# A nanobody against a helical face of the P-II protein

A surface that mixes opposite charges with small nonpolar patches poses a double problem: a binder must cover the hydrocarbon while finding partners for the polar groups it takes from water. The site considered here, a largely helical face of nitrogen regulatory protein P-II from Nitrosotalea, is of this kind. Nothing described here is measured; all structures and effects on binding are computed.

Target: MVYMIRIDAIVPQNDIRAISEALKKIDVGGITIMKVRGRGKHAGPALHAAKGTETFIPEFSDKYILTVIVDEKDENEVVNIVRNHTKVGKIFMYKLSRAVDIATGAENEKAI

Starting nanobody: EVQLVESGGGLVQAGGSLRLSCVASGISLENKALAWYRQPPGNERDWVATIIDDEKFYADSVKGRFTVSRDNAKNTLYLQMNSLEPEDTATYYCWDQRNKIWGQGTLVTVSS

Modelled complex:
Amino acid sequence: MVYMIRIDAIVPQNDIRAISEALKKIDVGGITIMKVRGRGKHAGPALHAAKGTETFIPEFSDKYILTVIVDEKDENEVVNIVRNHTKVGKIFMYKLSRAVDIATGAENEKAI
Amino acid sequence: EVQLVESGGGLVQAGGSLRLSCVASGISLENKALAWYRQPPGNERDWVATIIDDEKFYADSVKGRFTVSRDNAKNTLYLQMNSLEPEDTATYYCWDQRNKIWGQGTLVTVSS
Repeated sequence: MVYMIRIDAIVPQNDIRAISEALKKIDVGGITIMKVRGRGKHAGPALHAAKGTETFIPEFSDKYILTVIVDEKDENEVVNIVRNHTKVGKIFMYKLSRAVDIATGAENEKAI
Repeated sequence: EVQLVESGGGLVQAGGSLRLSCVASGISLENKALAWYRQPPGNERDWVATIIDDEKFYADSVKGRFTVSRDNAKNTLYLQMNSLEPEDTATYYCWDQRNKIWGQGTLVTVSS
């Protein structure tokens, strides 16, 4: 069974261009960038219970997700390229069960 | 007509070294993103290393032991393999990502 893989890389904004350029050179051109907000550290101090700092307020910060969809054989190469262009972040991989091109109805690898 | 031809495979004892070559014809390898993949017996092809311009990327399993390089004058991609282990036994292929062309492969067998 052949899978297309969606790769989401949560990376610093300053590293996006370098990652995008490297992926373009290996013919991975369809790249989506999403600016989102997330909570990076909730573990807060302990929740002093005491609460005095009535400021135990969850804090959201801007995060950037670079998304590409590639053939399964390219997964490890793409992950390695991303890791070599940034020092922090997370990479998530999702196997796609199906992809459809809206305009043509083409499916899976033909949709991408 | 574009062709990639690998050579340099053979039988080697664990701990030994081999240098693989991939000679291109019909295209120039200069400034191309080029990769080595390997297919262990009975398994799927796995990514080994990629060179983009002067940047080099390696699978974790070979980092520090393998070196990819390119000689533009000879239109040849190389893979220097040191400290070989039995797990490195596979048929090795060079891959031109942009033209979607595989070589025929060269077999490397690492004995204990």

Numbering is sequential along each chain and follows no antibody scheme. Each variant is built on and compared with the reference, the best design so far. Mutations are always in the binder.

1. Ile52Val shortens a CDR2 side chain that rests against the target's Lys25 and Ile26. The predicted grip on the target loosens greatly. No reliable bound arrangement emerges, so the contacts cannot explain why one methyl group matters so much in this setting.

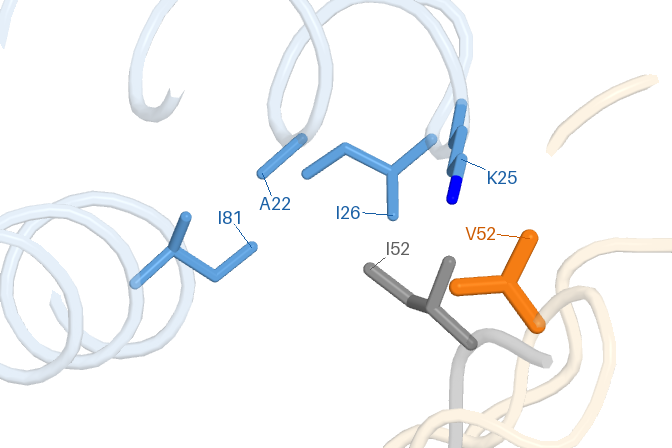
Ile52Val near target Ala22, Lys25, Ile26 and Ile81, with the old side chain gray, the new one orange and target residues blue. Each close-up shows one of several predicted models, with close polar atoms joined by dashes; the text follows the consensus of the predictions, so the two can differ.

2. Thr50Ser+Tyr58Trp alters two CDR2 residues. Thr50 lies against target Glu77 and hydrogen-bonds to it, while Tyr58 bonds through its backbone to target Asn80. The computed effect is strongly unfavorable for binding. The complex is too uncertain to interpret, and either the lost methyl or the larger ring could be responsible.

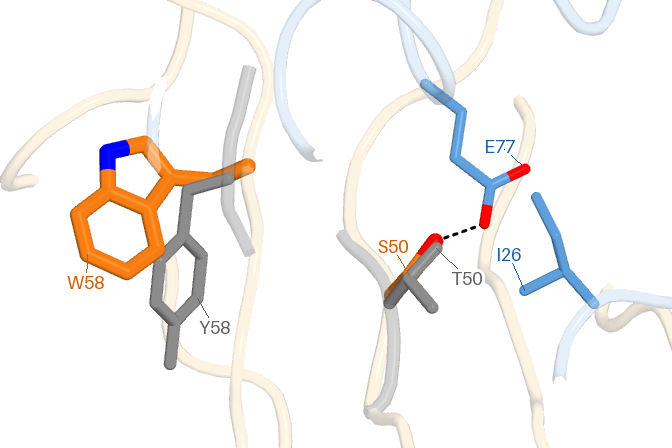
Thr50Ser+Tyr58Trp, with target Ile26 and Glu77.

3. Phe57Tyr+Tyr58Met changes the ring covering target Ile81, Asn84 and His85, along with its neighbor, whose backbone holds target Asn80. The pair is predicted to enhance affinity and becomes the reference. Tyr57 still covers Ile81 and Asn84 and now hydrogen-bonds to His85, Met58 keeps the backbone bond, and binder Gln97 gains a bond to target Lys73. The added hydroxyl plausibly suits this partly polar patch, but neither mutation can be credited alone.

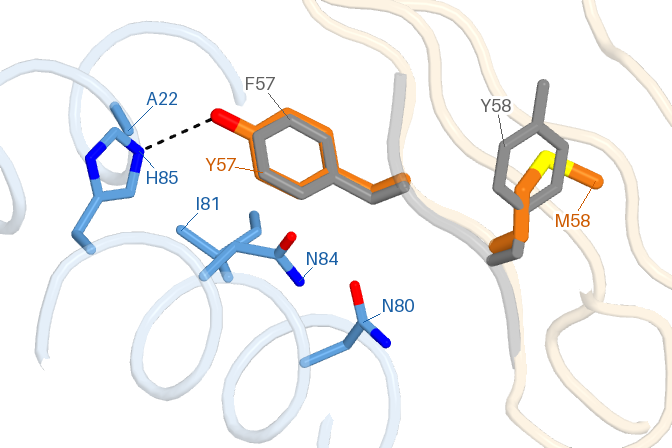
Phe57Tyr+Tyr58Met, with target Ala22, Asn80, Ile81, Asn84 and His85.

4. Tyr57Leu puts a branched aliphatic group in place of the ring that meets target Ile81, Asn84 and His85. In the model, this hurts binding badly. Leucine still touches Ile81 and Asn84, but the His85 bond disappears, as does that between binder Gln97 and target Lys73. Hydrophobicity alone is apparently insufficient; a broad, flat side chain may fit better.

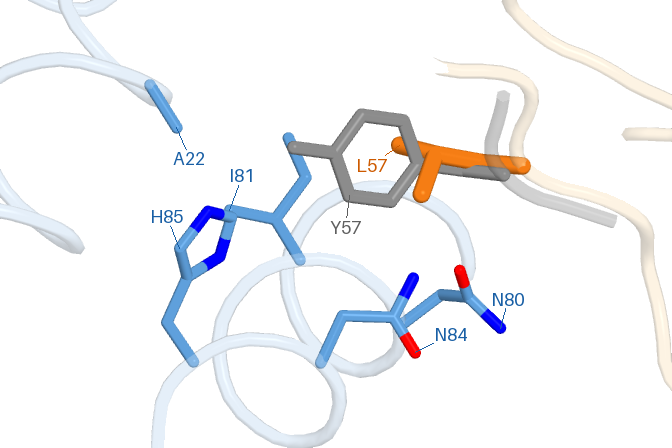
Tyr57Leu, with target Ala22, Asn80, Ile81, Asn84 and His85.

5. Asp53Asn+Gln97Glu neutralizes the CDR2 partner of target Lys25 and acidifies a CDR3 residue that contacts target Ile26 and Lys73. The modelled hold on the target slackens sharply, with no dependable binding geometry. Losing a salt bridge and bringing a carboxylate near target Asp74 and Glu77 are both plausible costs, which this variant cannot separate.

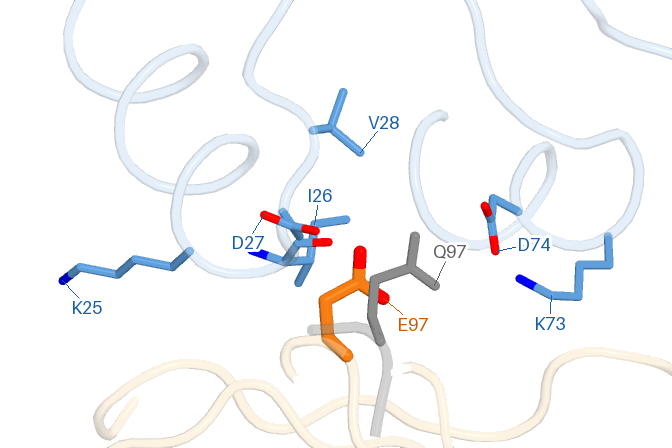
Gln97Glu laid onto the reference pose, with target Lys25, Ile26, Asp27, Val28, Lys73 and Asp74.

6. Ile52Phe enlarges a side chain that, in this reference, sits against target Ala22, Lys25 and Ile26. The predicted effect is highly unfavorable, and the nanobody finds no convincing placement. A rigid phenyl ring may need more room than the helix leaves.

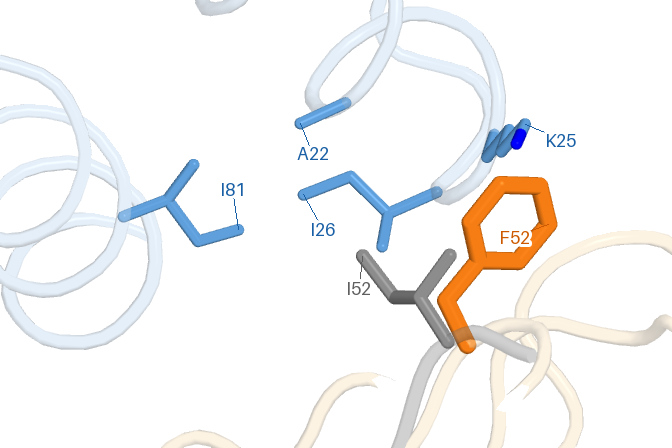
Ile52Phe laid onto the reference pose, with target Ala22, Lys25, Ile26 and Ile81.

7. Tyr57Asp+Arg98Tyr replaces both the ring over target Ile81, Asn84 and His85 and a CDR3 arginine that only grazes target Lys24 and Asp27. Computed affinity falls steeply, and the bound geometry is unresolved. A small carboxylate would be a poor cover for Ile81, although the change at 98 may also contribute.

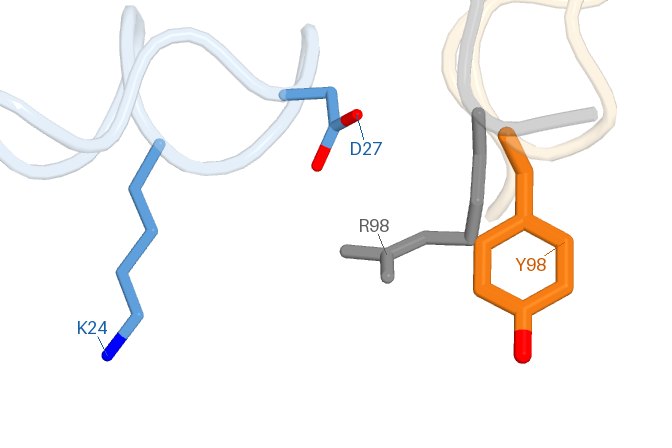
Arg98Tyr laid onto the reference pose, with target Lys24 and Asp27.

8. Ala33Gln lengthens a CDR1 residue whose methyl group meets target Ile26. The calculation suggests serious harm to binding and yields no trustworthy complex. Probably a long polar side chain cannot fit where alanine approaches the target so closely.

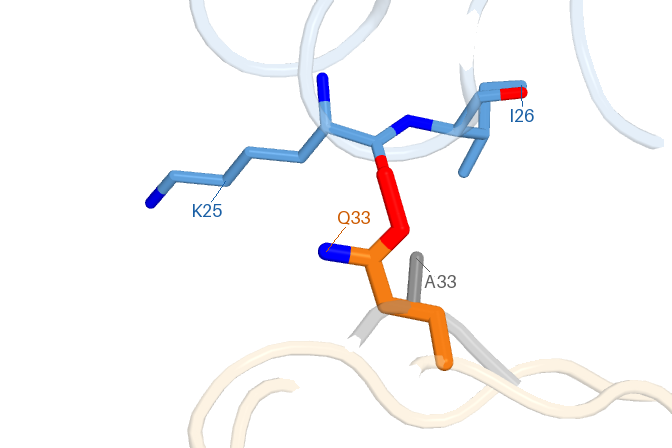
Ala33Gln, with target Lys25 and Ile26.

9. Gln97Trp substitutes an indole for the amide that touches target Ile26 and hydrogen-bonds to Lys73. The predicted grip loosens. Tryptophan lies against target Ile26, Asp74 and Glu77 and bonds to Glu77, but binder Tyr37 trades its bond to the Lys73 backbone for one to Glu77, and binder Trp95 leaves Lys73. The bulky ring seems to win its contacts at the expense of existing ones.

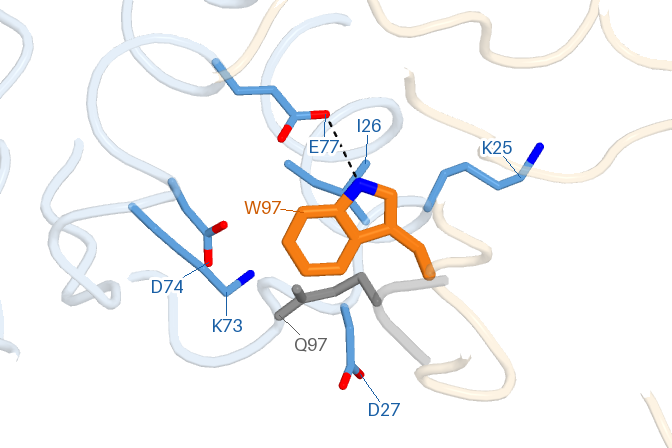
Gln97Trp, with target Lys25, Ile26, Asp27, Lys73, Asp74 and Glu77.

10. Gln97Arg places a positive charge at the same position, beside target Ile26 and Lys73. The computed effect is favorable, and this variant becomes the reference. Arginine forms salt bridges with target Asp74 and Glu77, hydrogen-bonds to the Ile26 backbone and lies against Ile26 and Asp27. Pairing with both carboxylates evidently outweighs the nearby like charge of Lys73.

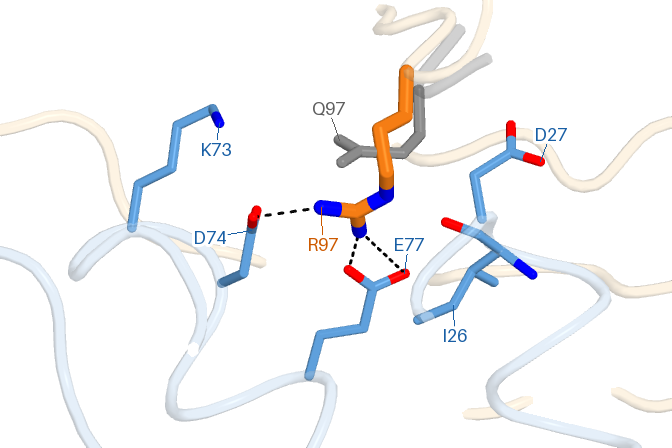
Gln97Arg, with target Ile26, Asp27, Lys73, Asp74 and Glu77.

11. Thr50Asn exchanges the branched alcohol that touches and bonds to target Glu77 for an amide. Predicted affinity diminishes. The hydrogen bond survives, but the close packing on Glu77 does not, and binder Arg97 no longer lies close to target Lys73. Threonine's compact shape may therefore matter as well as its ability to donate a bond.

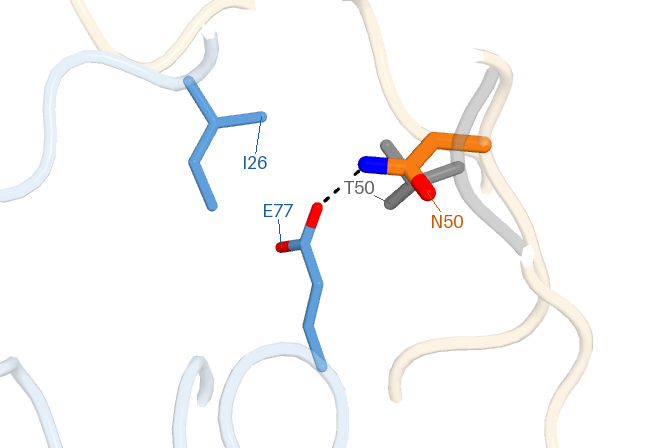
Thr50Asn, with target Ile26 and Glu77.

12. Glu55Asp shortens a CDR2 acid that, in this reference, just brushes target His85. The change seems not to matter for modelled binding, and the reference stands. Aspartate makes no lasting contact with the target, and there was presumably little to lose.

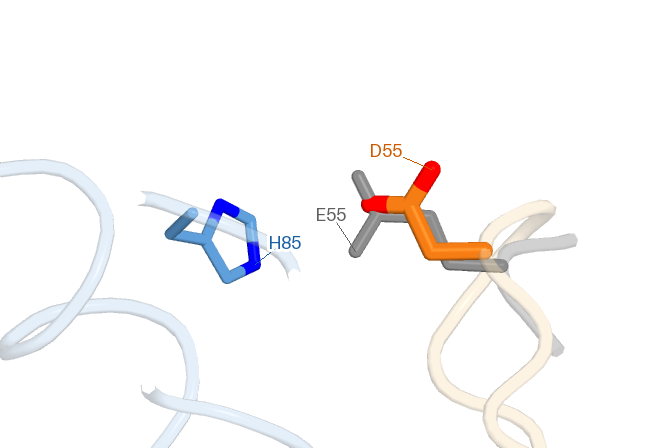
Glu55Asp, with target His85.

13. Arg98Lys keeps the charge of a residue that now leans on target Asp27 and forms a salt bridge with it. The computed grip neither tightens nor loosens appreciably, so arginine stays. Lysine has no persistent partner on the target, which suggests that this bridge contributes little, as is common for ion pairs exposed to water.

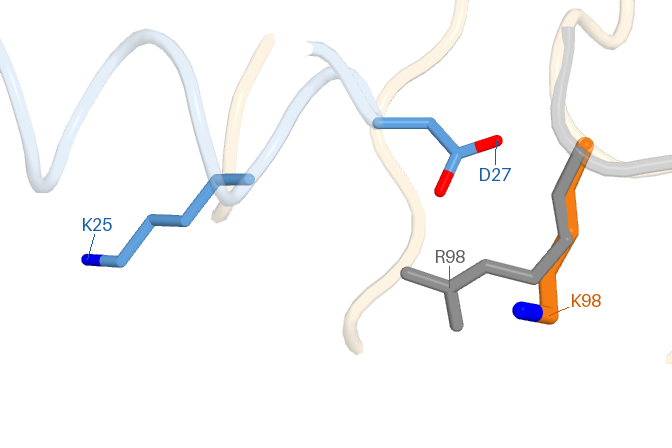
Arg98Lys, with target Lys25 and Asp27.

14. Ile52Val again trims the side chain against target Lys25 and Ile26, now in the presence of binder Tyr57, Met58 and Arg97. The predicted effect is favorable, and the variant becomes the reference. Valine keeps Lys25 and gives up Ile26, while binder Glu55 gains a salt bridge to Lys25. The same mutation is very costly in variant 1, so its value depends on context. Perhaps an interface better anchored elsewhere can spare the Ile26 contact and let CDR2 settle around the lysine.

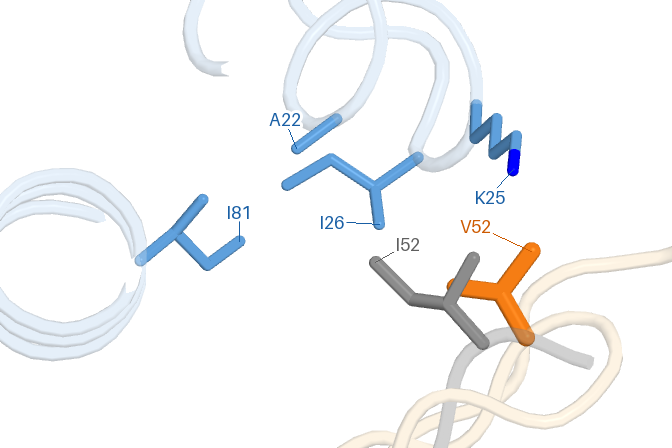
Ile52Val, with target Ala22, Lys25, Ile26 and Ile81.

15. Arg97Asp reverses the charge of the residue that bonds to the target's Ile26 backbone and bridges Asp74 and Glu77. Affinity is expected to drop drastically, and no credible complex is found. Aspartate would forfeit these interactions and probably repel both acids.

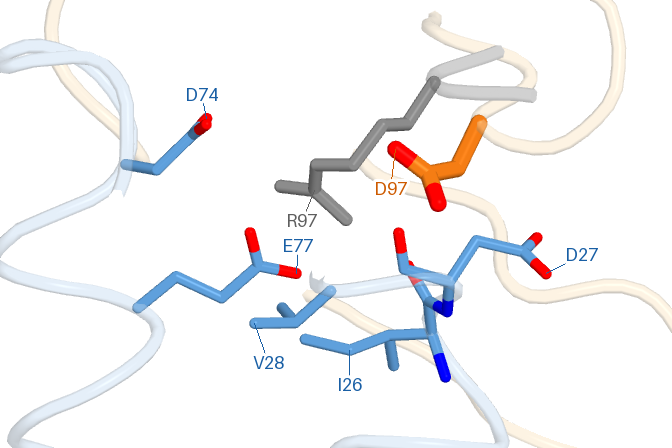
Arg97Asp laid onto the reference pose, with target Ile26, Asp27, Val28, Asp74 and Glu77.

16. Thr50Asn+Tyr57Leu changes the hydrogen-bond partner of target Glu77 and the ring on target Ile81 and Asn84. By prediction, the combination hurts binding severely, in keeping with each mutation's earlier result. Both new residues retain those contacts, and binder Asp46 gains a bond to target Asn76. However, binder Tyr37 loses the Lys73 backbone and binder Glu55 loses Lys25, suggesting that altered shapes unsettle the wider interface.

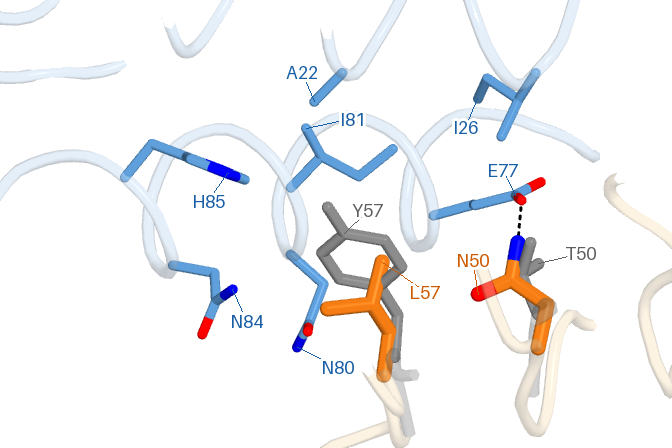
Thr50Asn+Tyr57Leu, with target Ala22, Ile26, Glu77, Asn80, Ile81, Asn84 and His85.

17. Arg97Leu makes the partner of target Asp74, Glu77 and the Ile26 backbone nonpolar. The modelled grip weakens greatly, leaving no well-defined pose. Since leucine brings no repelling charge, the loss of arginine's polar interactions appears costly in itself.

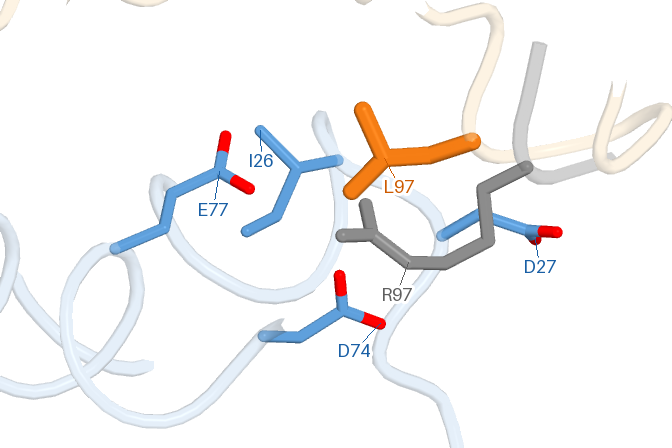
Arg97Leu, with target Ile26, Asp27, Asp74 and Glu77.

The best design is variant 14, which carries Ile52Val+Phe57Tyr+Tyr58Met+Gln97Arg. It is predicted to bind far better than the starting nanobody, with a confidently modelled interface.

Final nanobody: EVQLVESGGGLVQAGGSLRLSCVASGISLENKALAWYRQPPGNERDWVATIVDDEKYMADSVKGRFTVSRDNAKNTLYLQMNSLEPEDTATYYCWDRRNKIWGQGTLVTVSS

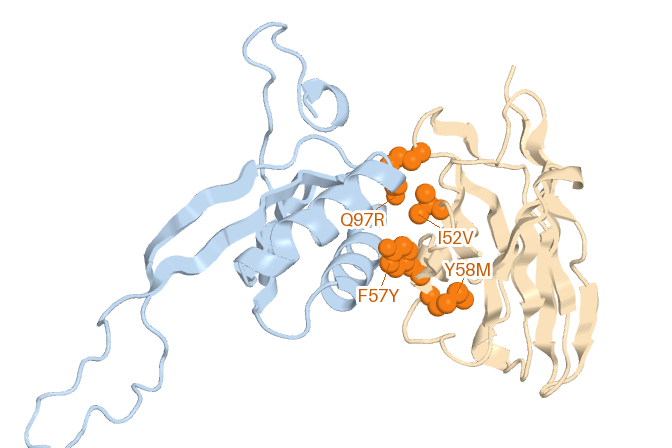
The final complex, with the target pale blue, the binder pale orange and side chains that differ from the start as orange spheres.

Against this target, the predictions favor a long cation at binder position 97, where arginine reaches target Asp74, Glu77 and the Ile26 backbone. They favor an aromatic ring at 57 over target Ile81 and Asn84; tyrosine's bond to His85 is absent from the final model and may be dispensable. Compact residues suit the neighborhood of target Lys25, Ile26 and Glu77: alanine at 33, threonine at 50 and, only in the improved background, valine at 52. Acids at 53 and 55 pair with Lys25, whereas Arg98's bridge to target Asp27 seems optional.

Position 58 holds target Asn80 through its backbone. The framework supplies further contacts, never tested by mutation: Tyr37 with target Lys73 and Asp74, Trp47 with Asn76, Glu77 and Asn80, Asp60 with Arg83, and Trp102, alongside Trp95 of CDR3, with Lys73. The predictions argue against acidic, aliphatic or bulky aromatic residues at 97, loss of the ring at 57, asparagine at 50, and larger side chains at 33 and 52.